Biochemist: A phenylalanine lies on a helix of the target, among methionines and arginines. What protein is this, and what faces it?

Structural biologist: It is a CheY-like receiver domain from Cnuella takakiae, and a 73-residue minibinder lays its strands against that helical surface. Every structure and binding outcome here comes from a model, not a measurement.

Biochemist: Then we have these sequences.

Target: MMTILWAEDNMEQLETIRSCVKELAPEATLYVTNNGSELINTLLDLEFMGARPDMIILDLNMPVVDGRNTLATVKADERFKHIPSAIFTSSTAPMDRMFSRFYKTPLFLKSSEKEKCLDGVKRLLEWYWTQKGKKQIC

Starting binder: DDYIKMKFKHGDIDAELETVDSEKEGDHLIYILKAKSKKYKLRALAQKEGDNTYEAYVFDKNGNMYDLIYRLQ

Each binder mutant is compared with the template, the best design so far. Would Y57M be worth keeping?

Structural biologist: Not especially; predicted binding barely changes. On strand 5, Tyr57 packs against the target's Arg68, Met95 and Phe99 and hydrogen-bonds to Arg68 and Asp96. Methionine keeps only the packing, and a backbone bond from binder Gly63 to target Thr73 also goes. Packing seems to matter more here than those bonds.

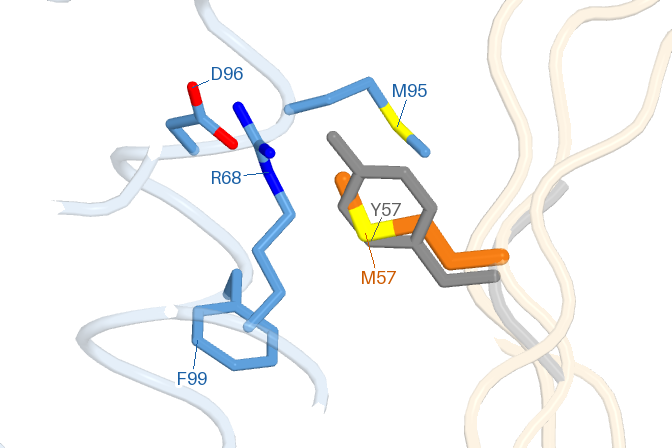
Y57M, with the old side chain gray, the new one orange, and target Arg68, Met95, Asp96 and Phe99 blue. In every panel, a dashed line is a polar contact in that particular model; some don't hold up in repeat predictions, and the text doesn't count them.

Biochemist: Does Q47E weaken binding?

Structural biologist: No, predicted binding looks unaffected. Glutamine and the similarly shaped glutamate both rest on target Met95 from strand 4, and the charge finds no partner.

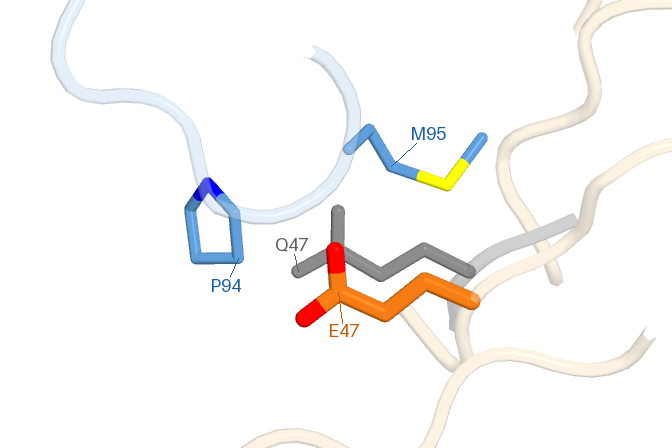
Q47E beside target Pro94 and Met95.

Biochemist: Would Y57E be a gain or a loss?

Structural biologist: A large predicted loss, with no reliable pose to inspect. Although target Arg68 is nearby, a carboxylate probably cannot replace the ring against Met95 and Phe99, and Asp96 may repel it.

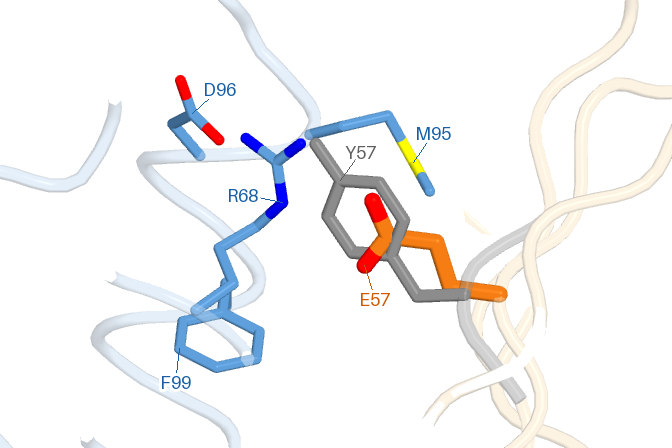
Y57E with target Arg68, Met95, Asp96 and Phe99.

Biochemist: Does R43N do anything to binding?

Structural biologist: Yes, it is predicted to strengthen it, so this mutant becomes the template. Both residues touch target Phe102 from strand 4, while binder Ile32 loses Met98 and binder Leu45 loses Phe102. Those contacts don't explain the gain, though removing a positive charge near an arginine-bearing helix might help.

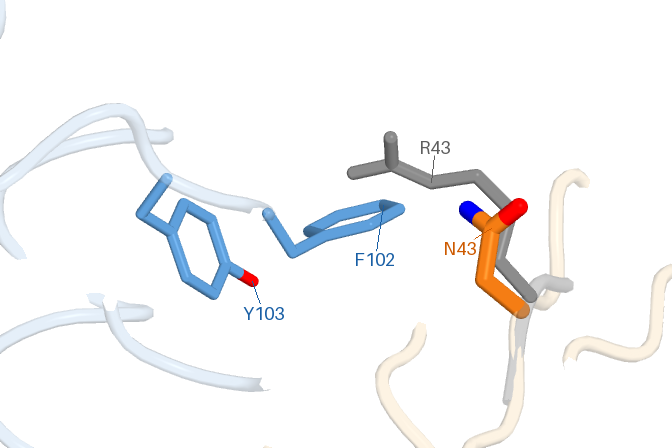
R43N beside target Phe102 and Tyr103.

Biochemist: Would E25D be worth adopting?

Structural biologist: Not especially; modelled binding hardly moves, and Glu25 stays. On this template it sits on strand 2, packing on target Pro94 and Arg97 and forming a salt bridge with Arg101. Aspartate gives up the Arg97 packing but pairs with both arginines, apparently an even trade.

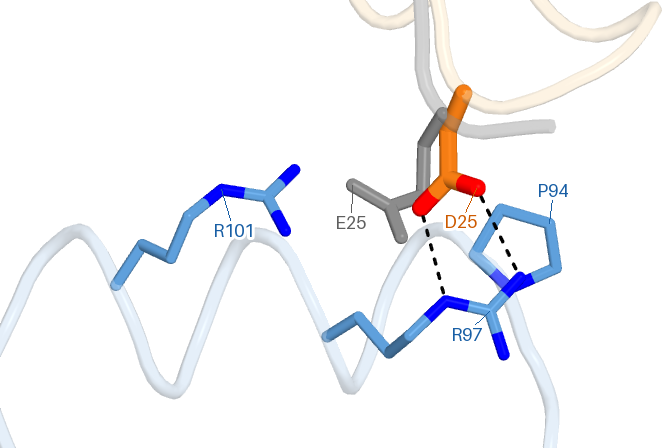
E25D with target Pro94, Arg97 and Arg101.

Biochemist: Does M65I weaken binding?

Structural biologist: Yes, in the prediction it does. Met65, on strand 6, lies against the target's Arg68, Asn69 and Phe99, with a backbone hydrogen bond to Asn69. Isoleucine adds Ala72 but loses that bond. Elsewhere, binder Ile32 regains Met98 and Tyr57 leaves Phe99. Branching close to the backbone may disturb the fit.

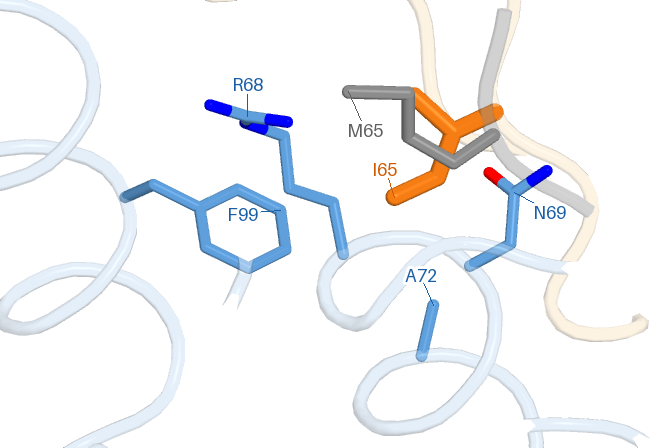
M65I with target Arg68, Asn69, Ala72 and Phe99.

Biochemist: Is E23M a gain or a loss?

Structural biologist: A predicted loss. Glu23, on strand 2, packs on target Met98 and forms a salt bridge with Arg101. Methionine preserves only the packing, which suggests that the charge is useful.

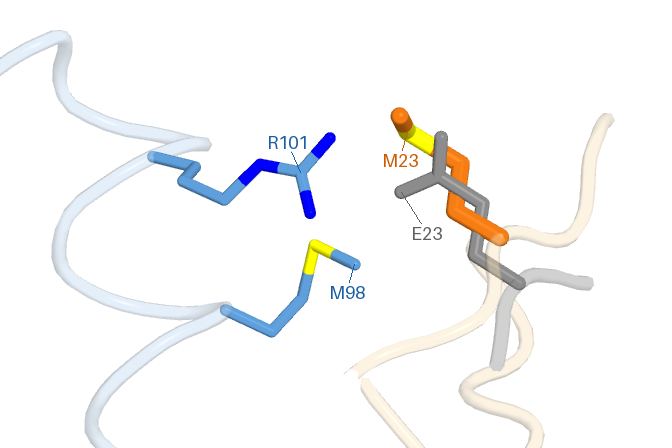
E23M beside target Met98 and Arg101.

Biochemist: Does Y57W affect binding at all?

Structural biologist: Yes, modelled binding strengthens, and the mutation joins R43N in the template. Tryptophan covers target Arg68, Met95 and Phe99 without tyrosine's hydrogen bonds. Binder Ile32 and Leu45 now reach Phe102, while binder Phe59 trades Phe102 for Ala72. Since methionine merely matched tyrosine, the broader ring plausibly fills this spot better.

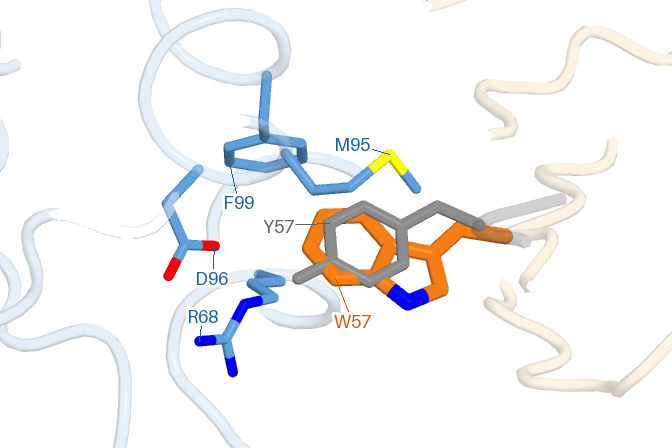
Y57W with target Arg68, Met95, Asp96 and Phe99.

Biochemist: With Trp57 in place, would E25D be worth keeping?

Structural biologist: Yes, predicted binding improves, and it enters the template. Here Glu25 pairs with target Arg97 and Arg101, while aspartate keeps just the Arg97 bridge and the Pro94 packing. The contacts don't account for the gain. The same mutation was neutral earlier, so its value seems to depend on its surroundings.

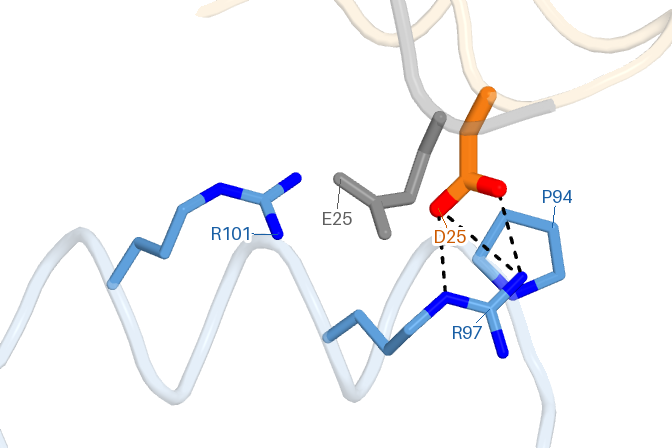
E25D in the Trp57 template, with target Pro94, Arg97 and Arg101.

Biochemist: Does D21E weaken binding?

Structural biologist: No, computed binding looks much the same. Neither acid makes lasting contact with the target from this part of strand 2, so Asp21 remains.

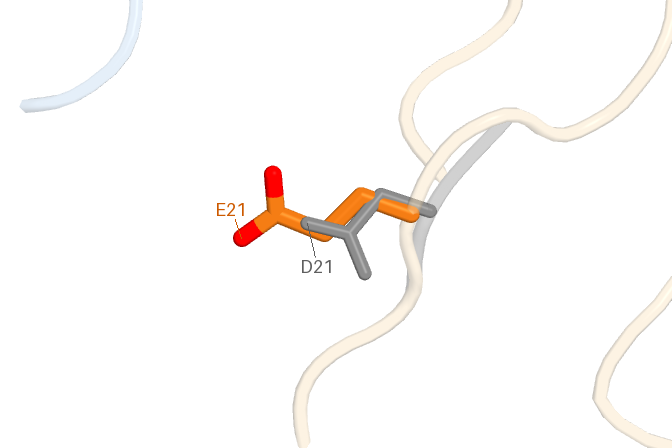
D21E, with no target residue near enough to draw.

Biochemist: Would I30L be a gain or a loss?

Structural biologist: A predicted gain, and it is carried forward. From strand 3, both isomers contact the target's Pro94, Met95 and Met98. Binder Glu23 and Ile32 lose Met98, and Leu45 loses Met95. Leucine's shape may suit the patch better, but the contacts alone don't show why.

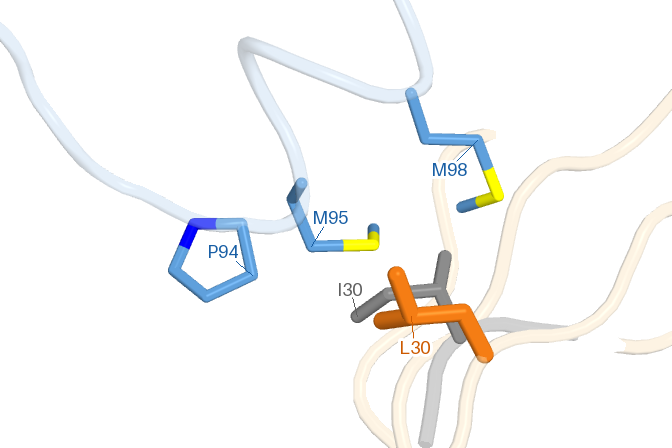
I30L against target Pro94, Met95 and Met98.

Biochemist: Does L45S do anything to binding?

Structural biologist: Yes, predicted binding weakens sharply, and no trustworthy pose emerges. Leu45 reaches from strand 4 to the target's Met98, Phe99 and Phe102. Small, polar serine would presumably leave that greasy cluster uncovered.

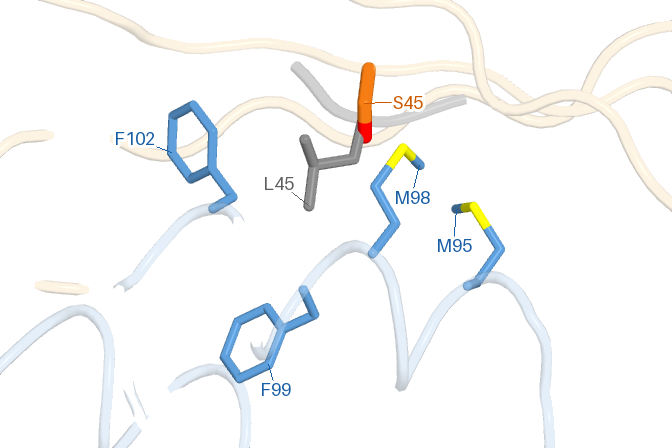
L45S laid onto the earlier design's pose, with target Met95, Met98, Phe99 and Phe102.

Biochemist: Would G63Y be worth adopting?

Structural biologist: No, predicted binding declines steeply. Gly63, on strand 6, only grazes target Asn69, Ala72, Thr73 and Ala76. Tyrosine packs on Thr73 and Ala76, but its bulk may crowd the helix or strain a backbone suited to glycine.

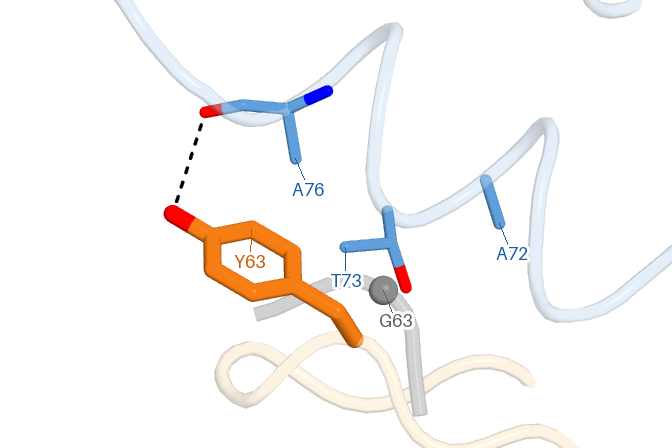
G63Y with target Ala72, Thr73 and Ala76.

Biochemist: Does N62S weaken binding?

Structural biologist: No, it looks neutral in the model, so the template stands. Either small polar residue in this loop just brushes target Thr73 and Ala76.

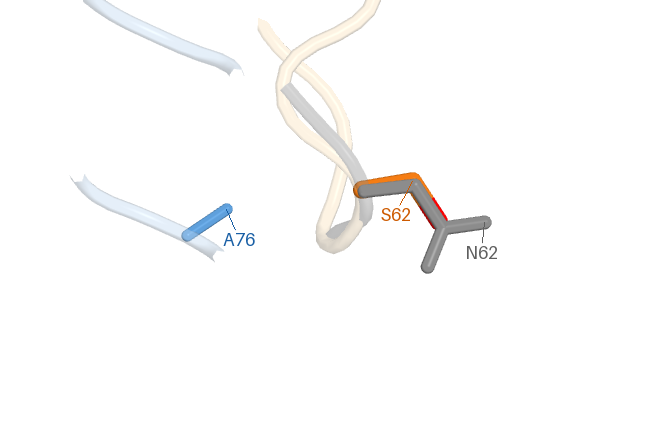
N62S near target Ala76.

Biochemist: Is L45E a gain or a loss?

Structural biologist: A large predicted loss. The binder adopts a different pose, where glutamate pairs with target Arg101 instead of packing on Met98, Phe99 and Phe102. Together with the serine result, that suggests this position needs a hydrophobic side chain.

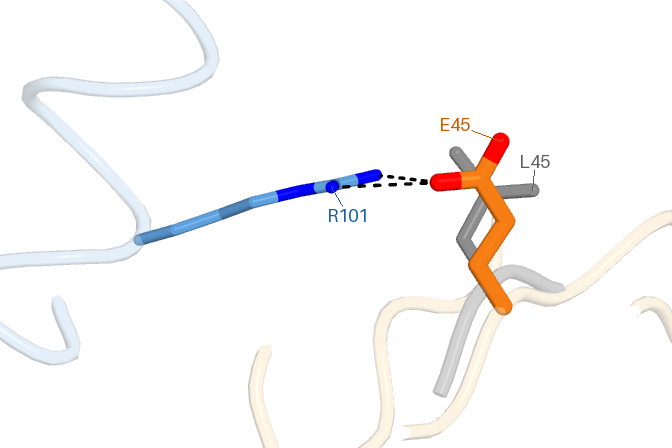
L45E with target Arg101, the old binder laid onto the new pose.

Biochemist: Does A46P change binding at all?

Structural biologist: Yes, it greatly weakens it in the prediction. Ala46, on strand 4, skims target Met95 and Met98, whereas proline has no steady contact. Binder Leu45 loses Met98, although Glu23 and Ile32 regain it and Asp21 pairs with Arg101. Proline lacks a backbone NH and probably distorts the strand carrying Leu45.

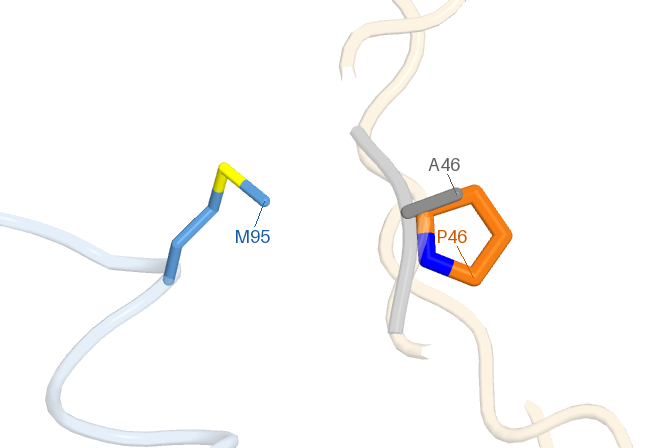
A46P near target Met95.

Biochemist: Which design comes out best overall?

Structural biologist: The one carrying E25D+I30L+R43N+Y57W. Its predicted binding is far better than the starting design's, and its interface is modelled with confidence.

Final binder: DDYIKMKFKHGDIDAELETVDSEKDGDHLLYILKAKSKKYKLNALAQKEGDNTYEAWVFDKNGNMYDLIYRLQ

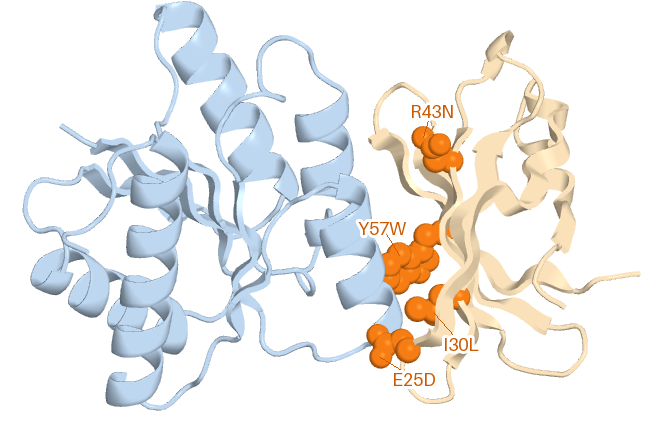
The final complex, with the target pale blue, the binder pale orange, and side chains that differ from the start as orange spheres.

Biochemist: So what does this target want from a binder?

Structural biologist: The predictions favor hydrophobic cover over its Met95, Met98, Phe99 and Phe102. On the binder, that means leucines at 30 and 45 and a broad aromatic at 57, supported by Ile32 and Phe59. At the edges, they favor Glu23 and Asp25 facing target Arg101 and Arg97, asparagine over arginine at 43, and Met65 with its backbone bond to target Asn69. Binder positions 21, 47 and 62 tolerate conservative changes. They disfavor serine or glutamate at 45, glutamate at 57, losing the acid at 23, isoleucine at 65, bulk at 63 and proline at 46.